User: What is the target, and where does the binder sit on it?

Model: It is elongation factor Tu from Pseudomonadota, possibly a single domain of it. The site spans strands, loops and a helix, which the 94-residue minibinder meets mainly with its third helix. All structures and outcomes here are computed, with no experiment behind them.

User: The target sequence is: MENIIATVEISIDVPDPKVSGVRTGYSPHHKFARIDWLASGKHVYDDTDVHYPGETLKAKIKFASWEHMRDSVGVGDHFEILENDRLIGHGVVDAIL

The starting binder is: DFDFDLDINFDVDPDDLDEDLKNMSPQEISKTLVDETESGKVPLKKLLKSFMALYQLAKKKYKKAKKKEKSKYITTAFDSILKIEDAQEELEKQ

Predicted complex (target, then binder):
């Protein structure tokens, strides 16, 4: 069961854009200002298509560490999307589920 | 930091990892297992056990790590949990 709904952007204006794209099941890291670790989470989009840099998407996200994050994540919070040290994009929390 | 000694425990030892992985850092092992998962060439049950072993390794290293190094082991541990859950779901479909 997913933990949040977020608006995510797969960014173009980063050093190494994810040109291969993303699809449902994509499991990057997420950096929230109040969380000391990179939180891996699985994205579920509204479709089964591949989405490319420049796209803004609605995503449901399930975090493996949610029980340790939930008190530190709120609606309107911004986060970075990363693959380890590679910046992929960013997002904003729309809802806590 | 938070209490990493949660009720999550697997009956798998870090020594259950393949020998070629044992000389790698937990982060390098994680990358390798993710690559193997994406290849589709490694049995799902083996990947499940490997991620469980990686989780146990990350947990062990977390307990011994200096404060500034703890976050990377927390990251690896929960990366592994997510992969374990994915593998378990996929096995239930089979």

The first mutant has K31R, I74K and L82F. K31, in helix 1, has no steady contact; in helix 3, I74 rests on target W37 and L82 on target S40 and G41. Do they weaken or strengthen the association?

Model: They are predicted to weaken it greatly. R31 grazes target N84, K74 adds a salt bridge to target D36, and F82 reaches target F63 and A64. Binder I81 loses A64, so the ring may crowd its neighbour.

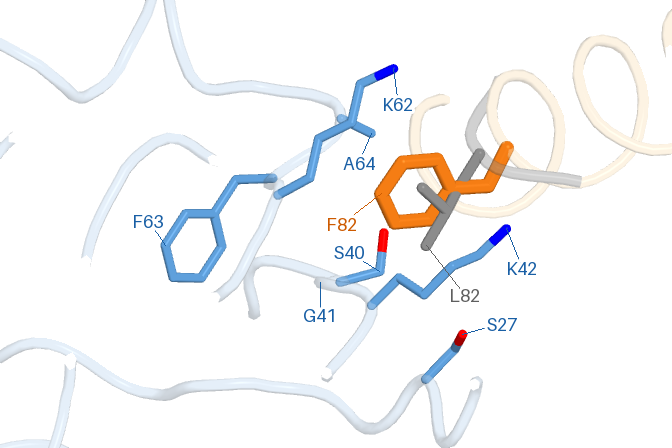
L82F near target S40, G41, F63 and A64, with the old side chain gray, the new one orange and target residues blue. These views use one predicted model apiece and draw its polar contacts as dashes; the description keeps to bonds found in a majority of the models.

User: Next come D1P, I74V and F78L. D1, in the opening loop, sits near the like-charged target D36, I74 touches target W37, and F78 in helix 3 covers target A64, S65 and H68. Is binding weaker or stronger?

Model: Weaker, in the prediction. P1 and V74 have no steady contacts, and L78 loses H68. Binder F4 moves onto W37, S65 and H68, but the smaller side chains probably cover this patch less well.

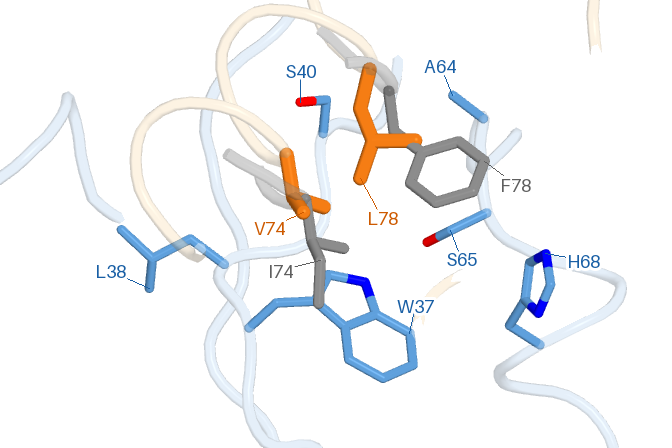
F78L and I74V near target W37, A64, S65 and H68.

User: Classify D1N, Q56E and Y62L: enhancing, neutral or detrimental? D1 is near target D36, while Q56 and Y62 in helix 2 make no steady contact.

Model: Enhancing for predicted affinity, so all three carry forward. None makes a steady contact, but binder F4 settles against target W37 and H68. Removing the repulsion with D36 may help, though the credit can't be divided.

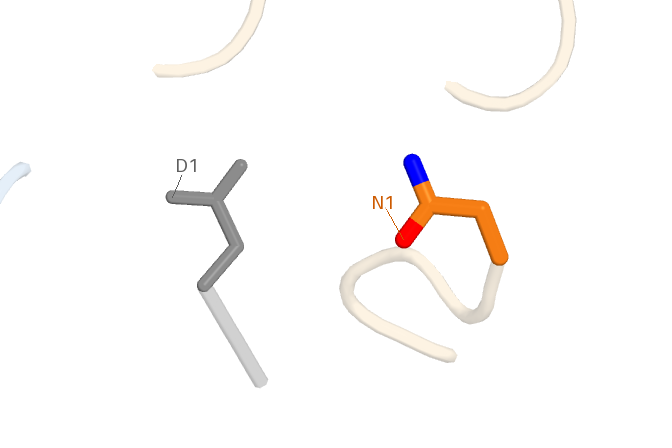
D1N, with the old binder laid onto the new pose and no target residue close enough to draw.

User: I'm worried F78L with D79E might wreck binding. F78 covers target A64, S65 and H68, and D79 hydrogen-bonds to target H29 and S40. Should I be?

Model: Yes, binding is predicted to worsen sharply. L78 trades H68 for target W37, and E79 loses both hydrogen bonds. The longer acid probably fits poorly, and leucine again covers for the ring incompletely.

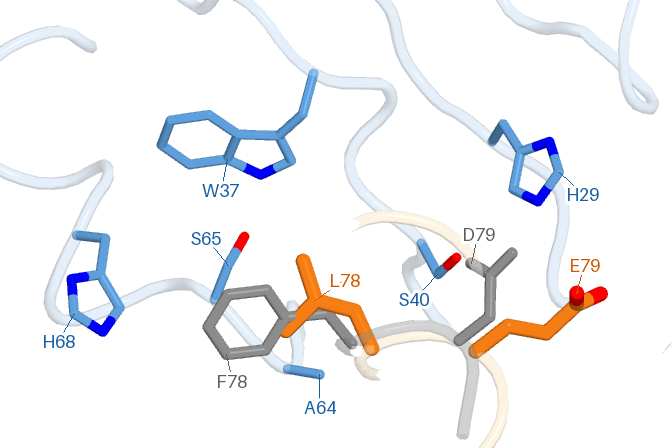
F78L and D79E near target H29, S40 and H68.

User: Would I74M with L82Y be preferred over the best design so far? I74 touches target W37, and L82 target S40 and G41.

Model: No, the current design is expected to bind far better. M74 keeps W37, and Y82 hydrogen-bonds to the backbone of target K62 and A64. However, binder I81 loses A64 and binder E85 loses its salt bridge to K62, again suggesting crowding.

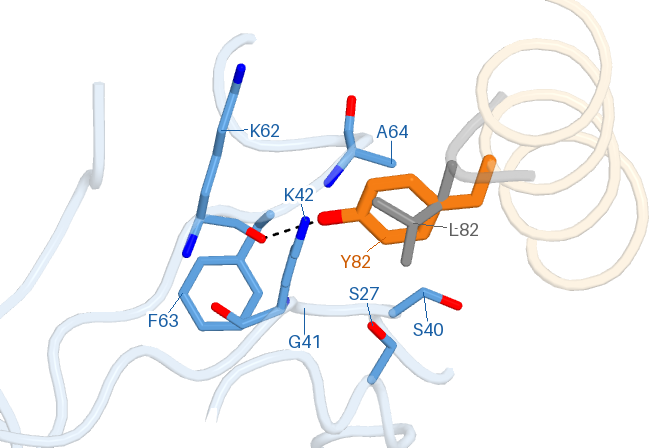
L82Y near target S40, G41, K62 and A64.

User: Do T76V and D79R, both in helix 3, damage the interface? T76 has no steady contact, and D79 bonds to target H29 and S40.

Model: No, predicted binding benefits, and both are kept. R79 hydrogen-bonds to target H29 and N84 while lying against S40, and binder K31 also meets N84. Arginine's reach is a plausible cause, although V76, still without contacts, could help by changing the binder itself.

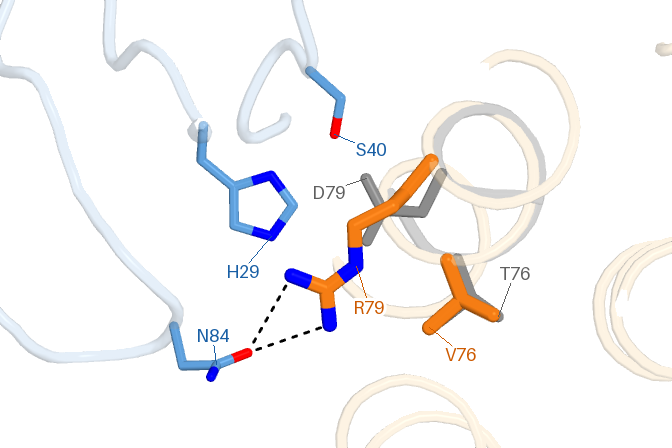
D79R and T76V near target H29, S40 and N84.

User: In the opening loop, F2 lies against target D36 and W37, and D5 grazes target H68. Do F2M and D5L weaken or strengthen the association?

Model: They weaken the modelled association. M2 keeps only D36, L5 has no steady contact, and binder F4 and K31 leave W37 and N84 respectively. Losing both rings from W37 may be the cost.

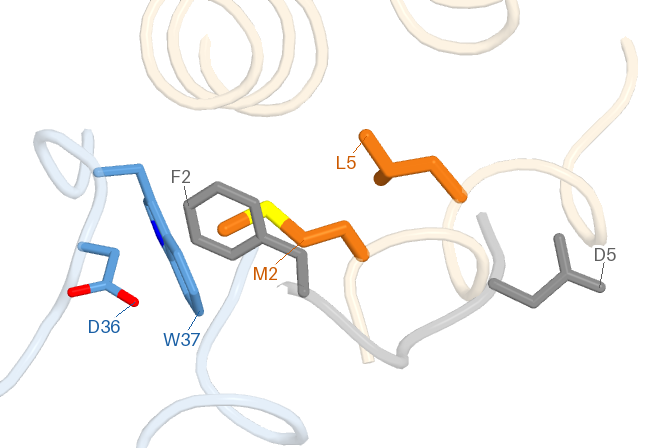
F2M and D5L near target D36 and W37.

User: Do F2K and L82Y weaken or strengthen binding? F2 touches target D36 and W37, and L82 target S40 and G41.

Model: Predicted binding is much weaker. K2 holds no steady contact, even with acidic D36. Y82 again bonds to the backbone of target K62 and A64, and binder I81 again loses A64, so those bonds seem not to repay the bulk.

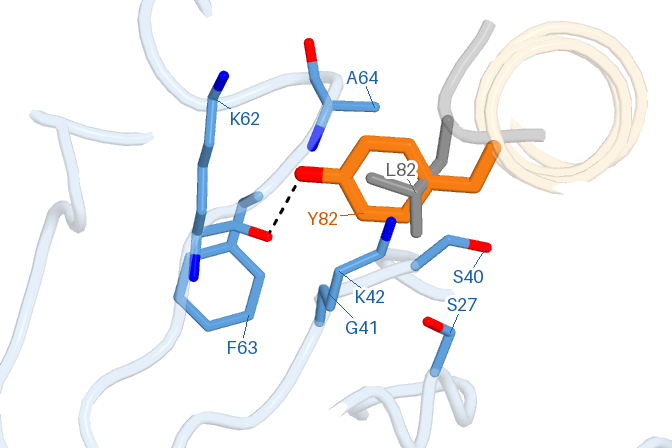
L82Y near target K62, F63 and A64.

User: How would you classify L44K, T75Q and R79D? L44 in helix 2 has no steady contact, T75 in helix 3 touches target L38 and bonds to its backbone, and R79 bonds to target H29 and N84.

Model: Strongly detrimental to predicted affinity. K44 stays clear of the target. Q75 touches H29 and L38 without the backbone bond, and D79 bonds to H29 and S40 but misses N84. Those two lost bonds probably matter.

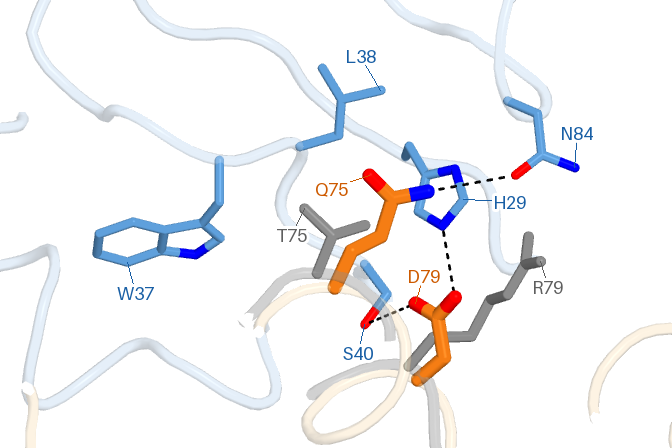
R79D and T75Q near target H29, L38, S40 and N84.

User: Should I worry about F2L with L21Y? F2 touches target D36 and W37, while L21, in a loop, has no steady contact.

Model: No, they should enhance predicted binding, and both carry forward. L2 keeps only D36, Y21 makes no steady contact, and binder N1 gains a backbone hydrogen bond to D36. The loop may sit better, though neither replacement is isolated.

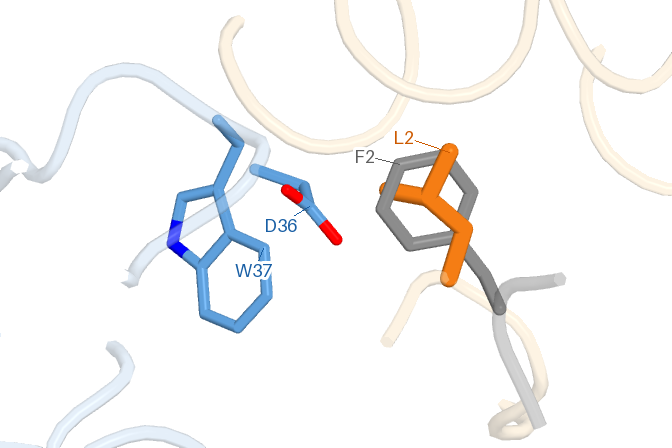
F2L near target D36 and W37.

User: Would F4T, T75W and R79Y engage the target better? F4 rests on target W37 and H68, T75 bonds to target L38, and R79 to target H29 and N84.

Model: No, the best design so far is predicted to bind far better. This mutant has no reliable placement, so its contacts can't be read. Two bulky rings replacing hydrogen-bonding residues may simply not fit.

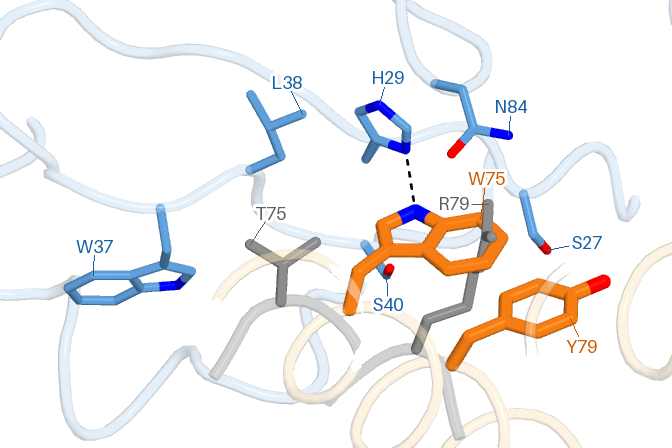
T75W and R79Y near target H29, L38 and N84.

User: Can you tell me whether R79L and L82Q damage the interface? R79 bonds to target H29 and N84, and L82 now covers target S40, G41, K42 and A64.

Model: Yes, modelled binding suffers. L79 touches only H29, and Q82 only S40. Leucine's side chain cannot hydrogen-bond, and polar glutamine probably suits its patch less well.

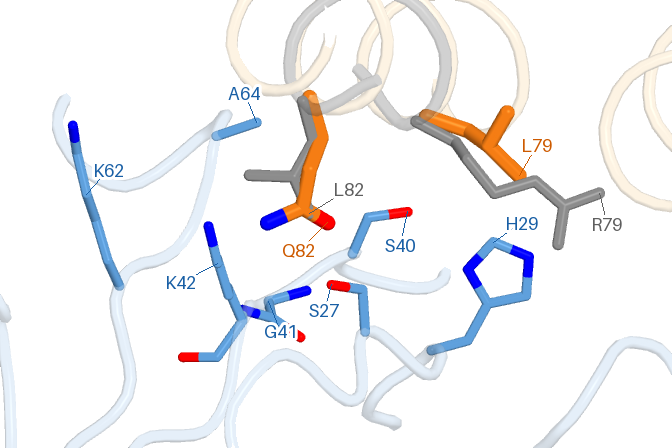
L82Q and R79L near target H29, S40, G41 and A64.

User: L2 touches target D36, and R79 bonds to target H29 and N84. What do L2R and R79K do to the association?

Model: They are expected to weaken it. R2 has no steady contact, and binder N1 loses its bond to D36. K79 bonds to the backbone of target S27 instead of H29 and N84, suggesting that positive charge alone cannot replace arginine's branched tip.

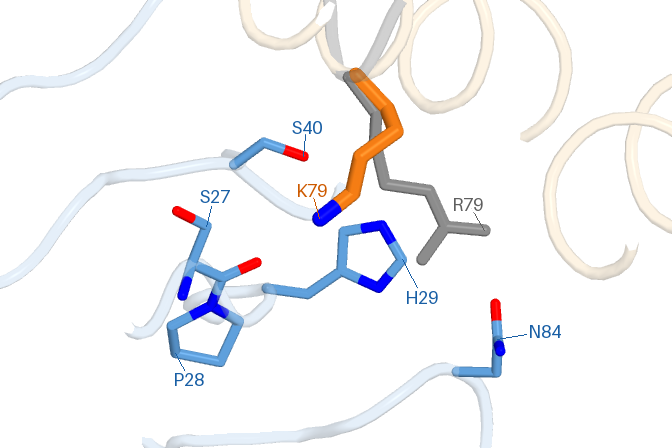
R79K near target S27, H29 and N84.

User: Do T75Q and R79D alone weaken or strengthen binding? T75 bonds to target L38, and R79 to target H29 and N84.

Model: They greatly weaken it in the prediction. Q75 again loses the backbone bond, and D79 trades N84 for target S40. The earlier drop therefore did not require L44K.

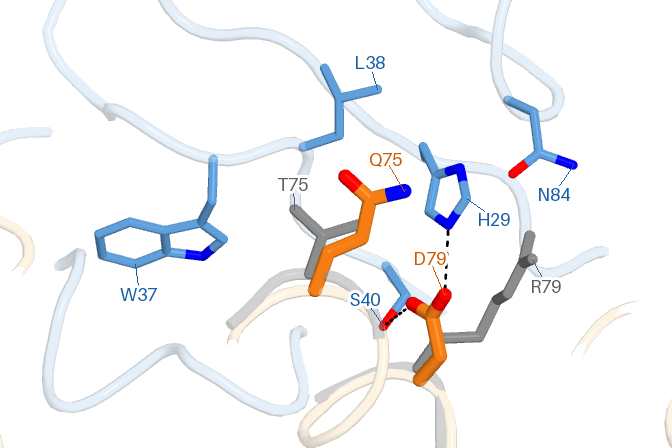
R79D and T75Q near target H29, L38 and N84.

User: Classify E56Q, S71A and A87L. S71 in helix 3 touches target W37, and the other two have no steady contact.

Model: Very detrimental to computed affinity. The binder shifts, A71 meets target D13, and binder K31 and R79 lose target N84. Q56 and L87 make no steady contact. Serine may help seat the helix, but the contacts don't explain the move.

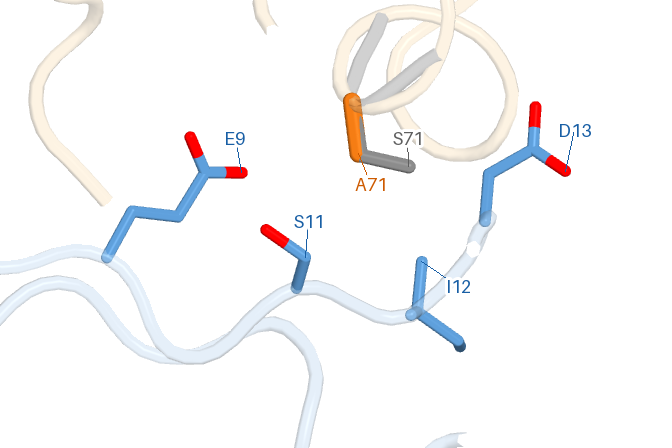
S71A near target S11, I12 and D13, with the old binder laid onto the new pose.

User: Might V76I with R79D wreck binding? V76 has no steady contact, and R79 bonds to target H29 and N84.

Model: Binding is predicted to worsen. I76 makes no steady contact, and D79 again trades N84 for target S40. The drop is smaller than with T75Q and R79D, suggesting that threonine 75 contributes too.

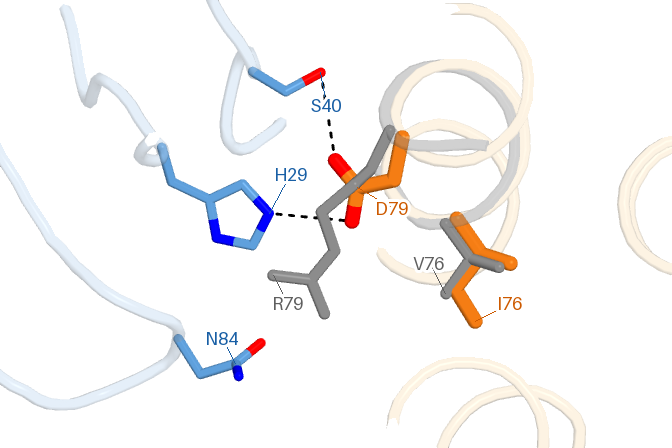
R79D and V76I near target H29, S40 and N84.

User: Would R79Y with E85D be preferred? R79 bonds to target H29 and N84, and E85 in helix 3 forms a salt bridge with target K62.

Model: No, the best design so far has much better predicted binding. Y79 lies against target H29 and S40 without hydrogen bonds, and D85 loses the salt bridge, probably because it is too short.

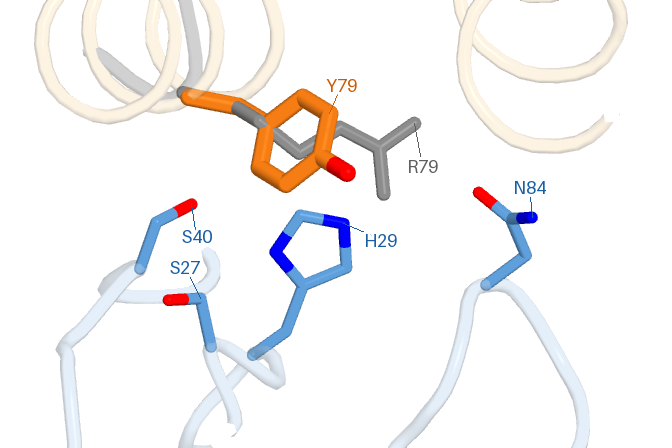
R79Y near target H29, S40 and N84.

User: Do F4H and K83R damage the interface? F4 rests on target W37 and H68, and K83 in helix 3 grazes target S27.

Model: No, predicted binding holds about level, and neither is adopted. H4 has no steady contact and binder N1 loses target D36, but R83 bonds to the backbone of S27 and binder L2 reaches W37. Gains and losses may cancel.

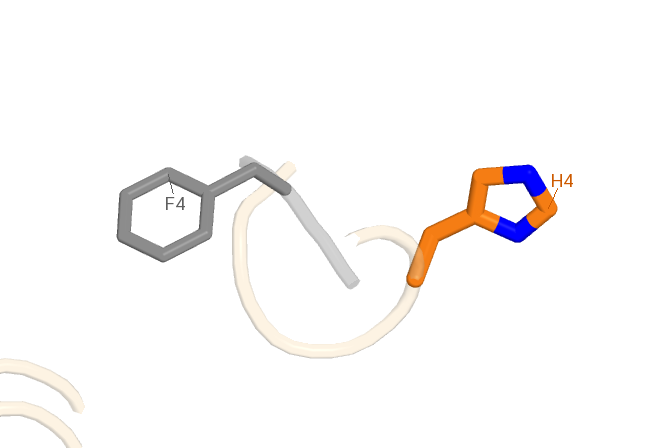
F4H, with the old binder laid onto the new pose and no target residue close enough to draw.

User: Which design is best overall?

Model: The one with D1N, F2L, L21Y, Q56E, Y62L, T76V and D79R. Its modelled interface is confident and far better than the starting one.

Its sequence is: NLDFDLDINFDVDPDDLDEDYKNMSPQEISKTLVDETESGKVPLKKLLKSFMALYELAKKKLKKAKKKEKSKYITVAFRSILKIEDAQEELEKQ

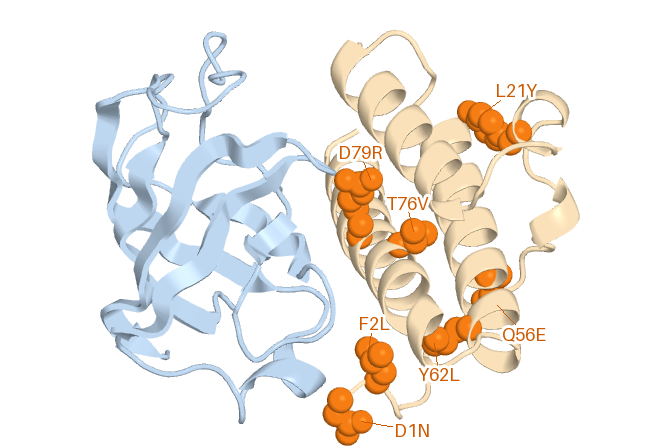
The final complex, with the target pale blue, the binder pale orange and side chains that differ from the start as orange spheres.

User: What does this target want from a binder?

Model: Since replacements came in groups, these are inferences. The predictions favor a helix carrying S71 and I74 against target W37, T75 bonded to the backbone of target L38, and aromatic F78 over target A64, S65 and H68. They favor R79 bridging target H29 and N84, and a compact, nonpolar L82 over target S40 and G41, leaving I81 room at A64. Binder acids meet the target's lysines: E85 at K62, and D86 and E89 at K42. In the opening loop, uncharged N1 and L2 suit target D36, while F4 appears more negotiable.

The predictions disfavor rings or glutamine at binder position 82, smaller side chains at 78 or 85, positive charge at 2, and giving up the hydrogen bonds at 75 and 79.